Substitutions in a nanobody against a Paucilactobacillus Death-on-curing family protein

The site on this Death-on-curing family protein from Paucilactobacillus posed a problem of mixed chemistry. Small and branched hydrophobic side chains shared a helical face with histidine, glutamine and acidic residues, next to a loop. A binder had to cover the nonpolar patches while accommodating the polar groups between them.

Target sequence: MNNIIYLTADIVIAINHQIVEINGVPKQKASIKDSKALESLIALPKQTSFGQELYPSMSAKAAIIFIKIIKKHVFADANKRTAVISLLWFLRKNNYNLNVNQKQLADYTLLIAKTDDNQLNYNNIIRWIDERISKTV

Starting nanobody sequence: QVQLQESGGGLVQPGGSLRLSCAASGSTFSILLSGWYRQVPGKERELVATIASSGSTFFADSARGRFTISRGNAKNTVYLQMNNLKPEDTAVYYCWSIDRDLDFDPTWGQGTQVTVSS

Residues were numbered sequentially along each chain, not by an antibody scheme. All structures were predicted, and every outcome came from comparing modelled interfaces rather than from measurement. Each design was made from, and compared with, the best sequence up to that point, called the parent sequence. Substitutions were always in the nanobody.

1. The first design had asparagine in place of Ser54, a CDR2 residue that only grazed target His17 and Glu21. Predicted binding was improved. Asn54 formed a hydrogen bond to the backbone of target Gln28, and framework Leu47 gained contact with target Ala9 and Asp10. The longer amide side chain probably reached a partner that serine could not. This design became the parent sequence.

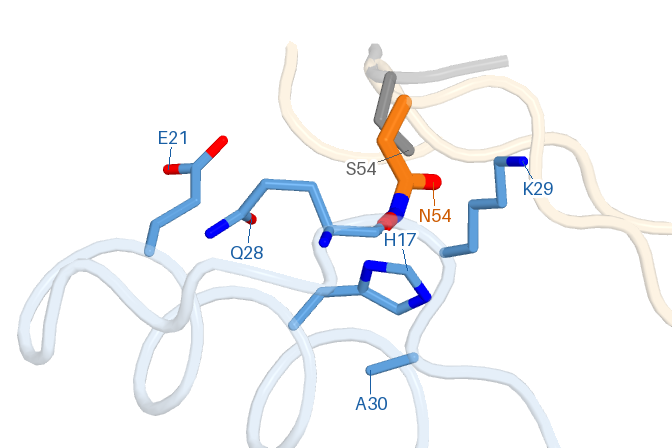
Asparagine in place of Ser54 near target His17, Glu21 and Gln28, with the old side chain gray, the new one orange and target residues blue. Throughout, dashed lines are the polar contacts of just the one model drawn; only those that persist from model to model count as bonds in the text.

2. CDR2 received phenylalanine in place of Ser56 and leucine in place of Phe58. Ser56 had lightly touched target His17, Ala30 and Ser31, while Phe58 lay across target Ala9, Ile13, Ile32, Ser35, Leu38 and Glu39. Predicted affinity fell sharply, and no reliable binding arrangement emerged. Crowding at 56 or loss of the broad ring at 58 could have been responsible.

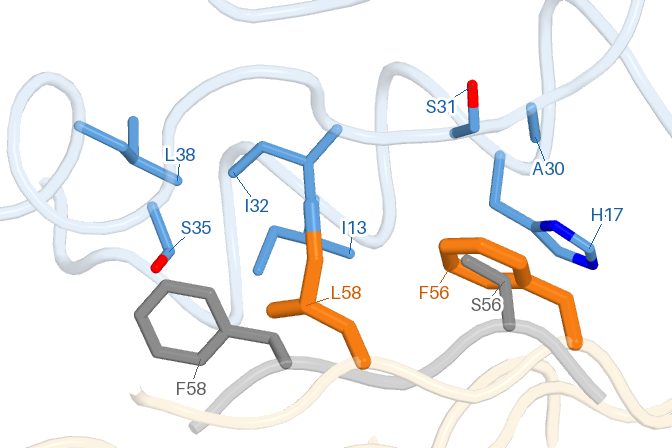
Leucine in place of Phe58 and phenylalanine in place of Ser56, with target Ile13, His17, Ile32 and Ser35.

3. This design had phenylalanine in place of Leu32 and asparagine in place of Leu33 in CDR1, with glutamate in place of Pro106 in CDR3. On the target, Leu32 had rested against Ala14, His17 and Gln18, Leu33 had covered Asp10, Ile13 and Ala14, and Pro106 had brushed Asp10. It was a much poorer predicted binder. Phe32 kept the same partners, while Asn33 retained only Ala14 and added a hydrogen bond to His17. Glu106 touched target Ile11 but brought its negative charge near Asp10, a plausible though unisolated penalty.

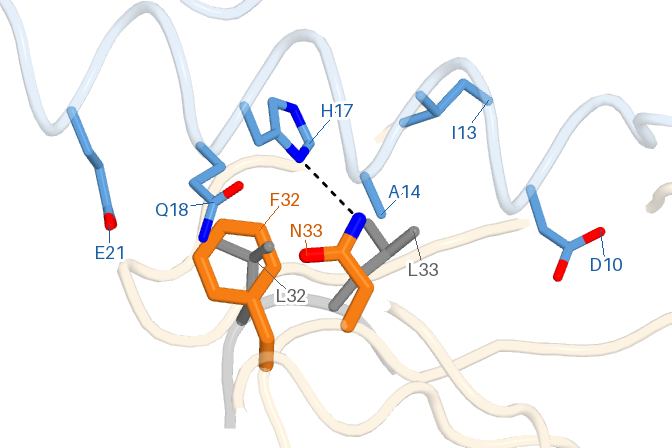
Phenylalanine in place of Leu32 and asparagine in place of Leu33, with target Asp10, Ile13, Ala14, His17 and Gln18.

4. Phenylalanine in place of Leu32 was combined with isoleucine in place of Leu33 and aspartate in place of Asn54. The leucines had covered the target helix from Asp10 to Gln18, and Asn54 had bonded to the target Gln28 backbone. Predicted binding was greatly reduced, and the nanobody could not be placed with confidence. Aspartate lacks asparagine's side-chain hydrogen-bond donor, but the altered CDR1 shapes may have mattered as much.

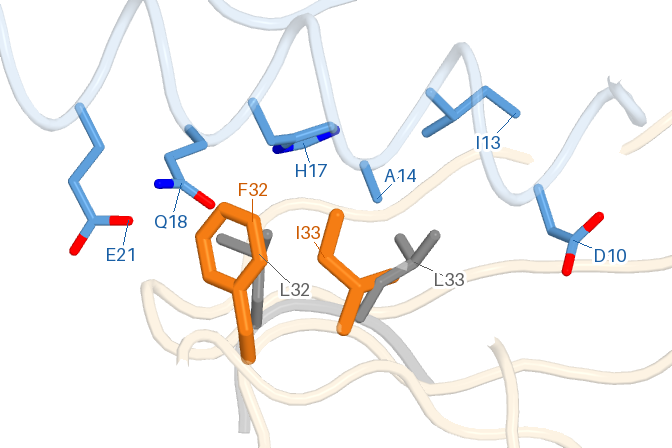
Phenylalanine in place of Leu32 and isoleucine in place of Leu33, beside target Ile13, Ala14, His17 and Gln18.

5. The only substitution was serine in place of Leu32, which had packed against target Ala14, His17 and Gln18. It was computed to be highly unfavorable, leaving no dependable model of the complex. A small hydroxyl side chain presumably could not replace leucine's nonpolar cover over this part of the helix.

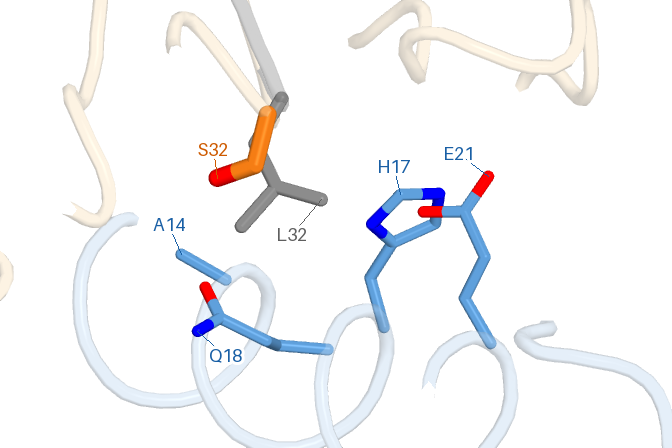
Serine in place of Leu32, with target Ala14, His17, Gln18 and Glu21.

6. This design carried glutamate in place of Leu32, alanine in place of Ser56 and leucine in place of Ile98. Leu32 had contacted target Ala14, His17 and Gln18, Ser56 had skimmed target His17, Ala30 and Ser31, and Ile98 of CDR3 had met target Asp10 and Ala14. It was predicted to bind far more weakly, and its position on the target was uncertain. An acid near target Glu21 may have been costly, but the three effects could not be separated.

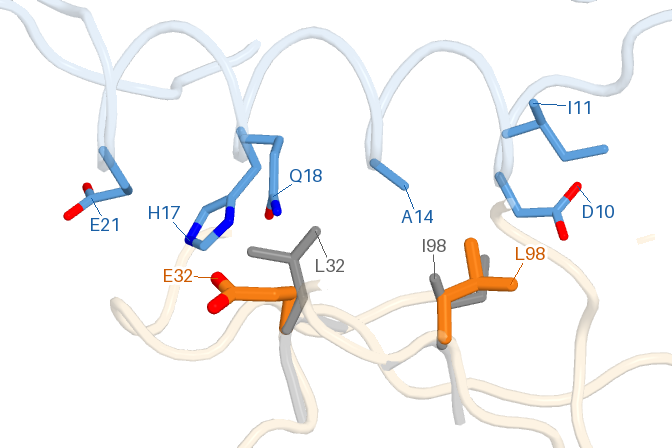
Glutamate in place of Leu32 and leucine in place of Ile98, with target Asp10, Ala14, His17 and Glu21.

7. CDR2 was given leucine in place of Ala52, whose methyl group had touched target His17. Predicted affinity fell steeply, and no convincing bound structure was obtained. With the neighboring side chains of this parent sequence, there may have been too little room for leucine.

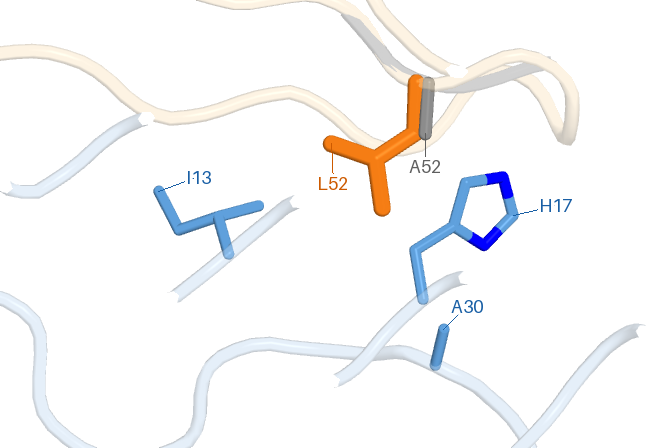
Leucine in place of Ala52, with target Ile13, His17 and Ala30.

8. The substitutions were phenylalanine in place of Leu32, tryptophan in place of Phe59 and proline in place of Phe104. Leu32 had covered target Ala14, His17 and Gln18, Phe59 of CDR2 had grazed target Ser35, and Phe104 of CDR3 had sat against target Ala14, Ile15 and Gln18. The result was a far poorer predicted binder. Trp59 remained peripheral, Phe32 lost Ala14, and Pro104 touched only target Trp89. The hydrogen bond from nanobody Ser53 to target Glu21 also disappeared. Uncovering Ala14 from two sides probably contributed.

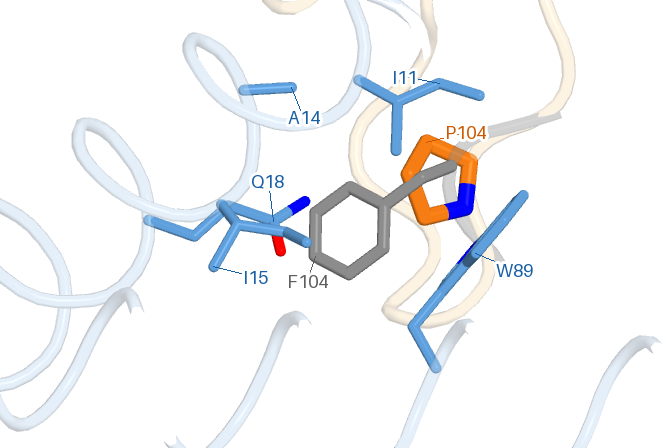
Proline in place of Phe104, with target Ala14, Ile15, Gln18 and Trp89.

9. Serine in place of Leu32 was paired with tyrosine in place of Ala52. Both original residues had touched target His17, and Leu32 also met target Ala14 and Gln18. Predicted binding was severely reduced, with no trustworthy placement of the nanobody. Ser32 alone had done the same, so this showed only that tyrosine did not compensate.

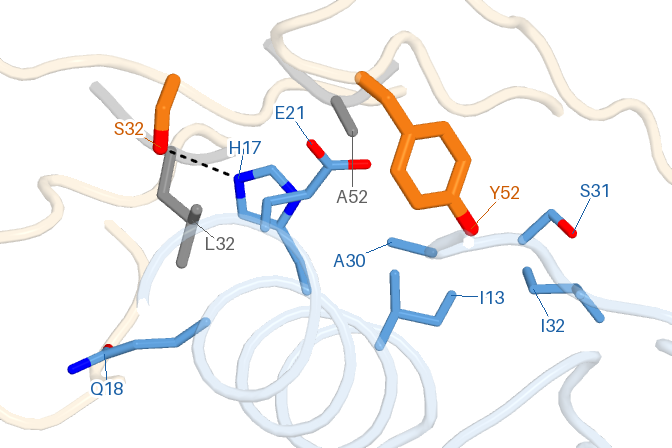
Tyrosine in place of Ala52 and serine in place of Leu32, with target Ile13, His17 and Gln18.

10. This design had tryptophan in place of Phe58 and lysine in place of Arg100. Phe58 had spanned the patch around target Ile13, Ile32 and Leu38, while Arg100 of CDR3 made a salt bridge to target Glu21 and a backbone hydrogen bond with target Gln18. Predicted binding was essentially unchanged. Trp58 kept much of the patch and bonded to the target Ser35 backbone. Lys100 merely brushed Gln18, and nanobody Ser53 lost its bond to Glu21. Gains and losses may have cancelled, and the parent sequence was retained.

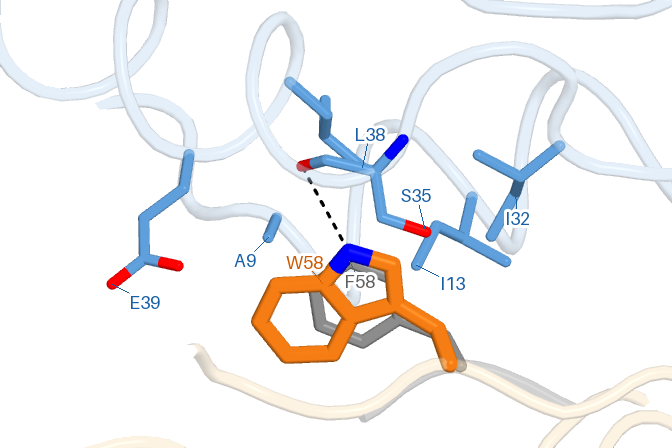
Tryptophan in place of Phe58, with target Ile13, Ile32, Ser35 and Leu38.

11. Asparagine was introduced in place of Thr50, a CDR2 residue in marginal contact with target Asp10 and Ile13. The design was predicted to bind more weakly. Asn50 made the same faint contacts, and nanobody Leu47 lost its contact with target Ala9. These small differences did not clearly explain the result.

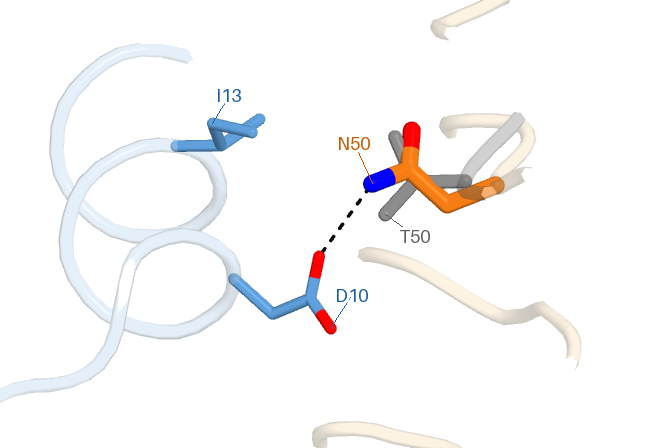
Asparagine in place of Thr50, with target Asp10 and Ile13.

12. CDR2 received aspartate in place of Ser56 and tyrosine in place of Phe58. Ser56 had made glancing contact with target His17, Ala30 and Ser31, and Phe58 had covered the patch around target Ile13 and Ile32. Predicted affinity rose. Asp56 packed against His17 and Ser31 and formed a hydrogen bond to the Ile32 backbone, while Tyr58 kept all of phenylalanine's partners except target Glu39. A polar link beside a preserved ring probably helped, though neither substitution was tested alone. Both entered the parent sequence.

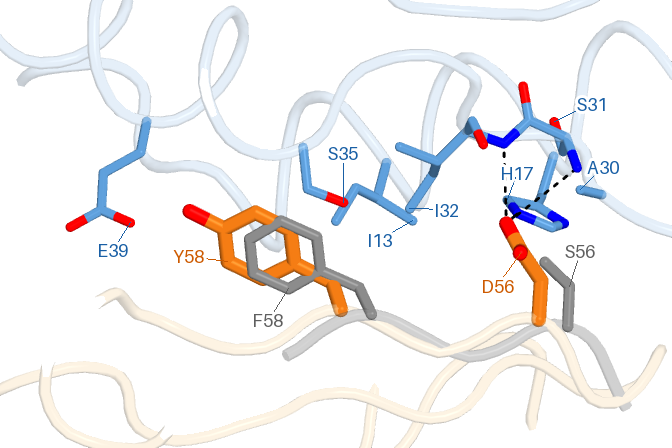
Tyrosine in place of Phe58 and aspartate in place of Ser56, with target Ile13, His17, Ser31 and Ile32.

13. This design had arginine in place of Leu32 and lysine in place of Ser53. Leu32 had lain against target Ala14, His17 and Gln18, and Ser53 of CDR2 had hydrogen-bonded to target Glu21. The pair was computed to be unfavorable. Arg32 formed a salt bridge with Glu21 but gave up leucine's contacts, and Lys53 found no steady partner. The new charge pair apparently did not repay the lost packing and hydrogen bond.

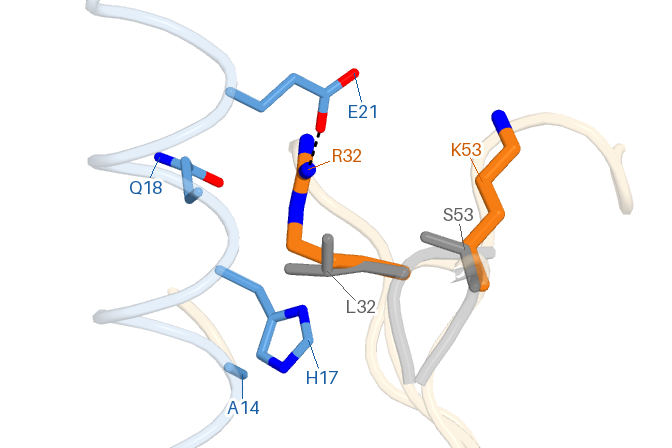
Arginine in place of Leu32 and lysine in place of Ser53, with target Ala14, His17, Gln18 and Glu21.

14. The substitutions were serine in place of Leu33, leucine in place of Ala52 and leucine in place of Asp99. Leu33 had covered target Asp10, Ile13 and Ala14, Ala52 had touched target His17, and Asp99 of CDR3 had no steady partner. This was a better predicted binder and became the parent sequence. Leu52 packed against Ile13 and His17, Ser33 only grazed Ala14, and Leu99 made no lasting contact. Nanobody Ser53 and Asn54 gained contacts with His17, and Arg64 bonded to target Ser35, while Asp56 lost the contacts it had gained. Leu52 alone had been unfavorable in design 7, so shrinking residue 33 may have made room for it near Ile13. Leu99, Asp56 and Tyr58 also distinguished the two designs, leaving that explanation unproven.

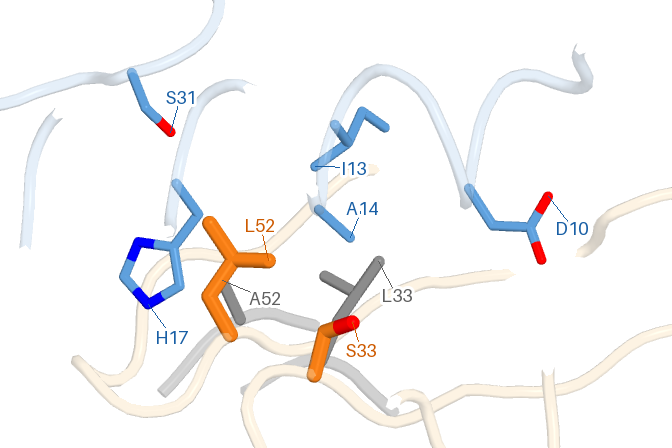
Serine in place of Leu33 and leucine in place of Ala52, with target Asp10, Ile13, Ala14 and His17.

15. Lysine in place of Leu32 was combined with tryptophan in place of Leu52. Between them, the two leucines had covered target Ile13, Ala14, His17 and Gln18. Predicted affinity dropped markedly, and the modelling did not settle on a bound arrangement. Either a charge on this patch or an oversized ring could have disrupted the fit.

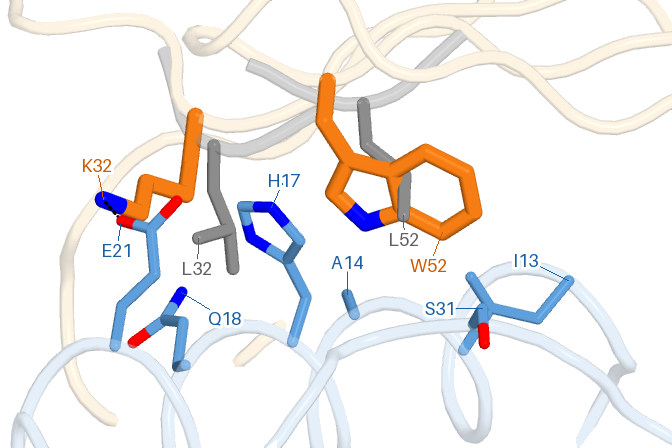
Tryptophan in place of Leu52 and lysine in place of Leu32, with target Ile13, Ala14, His17 and Gln18.

16. This design had serine in place of Asp56, histidine in place of Tyr58 and threonine in place of Ile98. Asp56 had only skimmed target Lys29, Ala30 and Ser31. Tyr58 had packed against target Ile13, Ile32 and Ser35 and bonded to target Glu39, while Ile98 had met target Ile11 and Ala14. Predicted binding was strongly reduced, and no credible complex emerged. Smaller, more polar residues at two hydrophobic contacts were a likely cause, although the individual effects were unresolved.

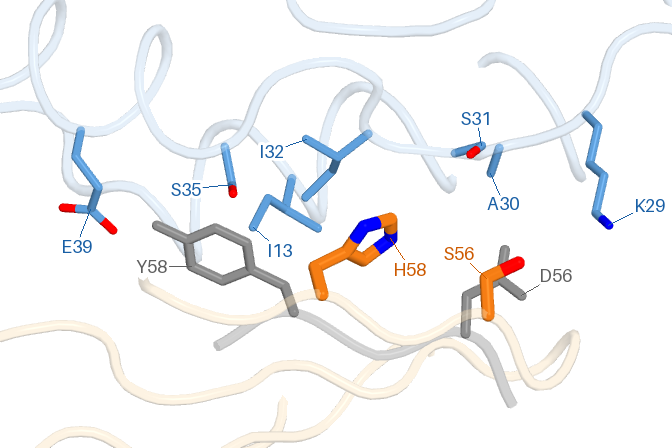
Histidine in place of Tyr58 and serine in place of Asp56, with target Ile13, Ser31, Ile32 and Glu39.

Design 14 was the best overall, with a confidently modelled interface and much tighter predicted binding than the starting nanobody. It carried Ser33, Leu52, Asn54, Asp56, Tyr58 and Leu99.

Final sequence: QVQLQESGGGLVQPGGSLRLSCAASGSTFSILSSGWYRQVPGKERELVATILSNGDTYFADSARGRFTISRGNAKNTVYLQMNNLKPEDTAVYYCWSILRDLDFDPTWGQGTQVTVSS

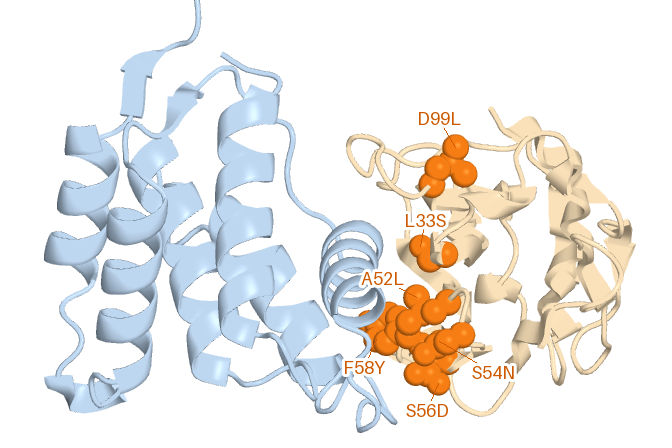
The final complex, with the target pale blue, the nanobody pale orange and side chains that differ from the start as orange spheres.

The predictions favored nonpolar cover over the target helix from Ile11 to Gln18, supplied by nanobody Leu32, Leu52, Ile98 and Phe104. Every design that replaced Leu32 was a poorer predicted binder, though only serine was tested alone. Position 58 appeared to need a large aromatic ring over target Ile13 and Ile32, and leucine at 52 was favored only in the design that also had Ser33 and Leu99.

Around this core, the predictions favored modest polar side chains in CDR2: asparagine at 54, serine at 53 for target His17 and Glu21, and aspartate at 56 as introduced with Tyr58. The final model also paired nanobody Tyr37 with target Asp10, Glu44 with target Lys46, Arg100 with target Glu21, and Asp103 and Asp105 with target Lys93. The predictions argued against asparagine at 50 and against adding bulk at 52 without adjusting its surroundings. Less directly, they disfavored a new acid near target Asp10 and the exchange of hydrophobic packing for polar or charged groups at 32, 58 and 98.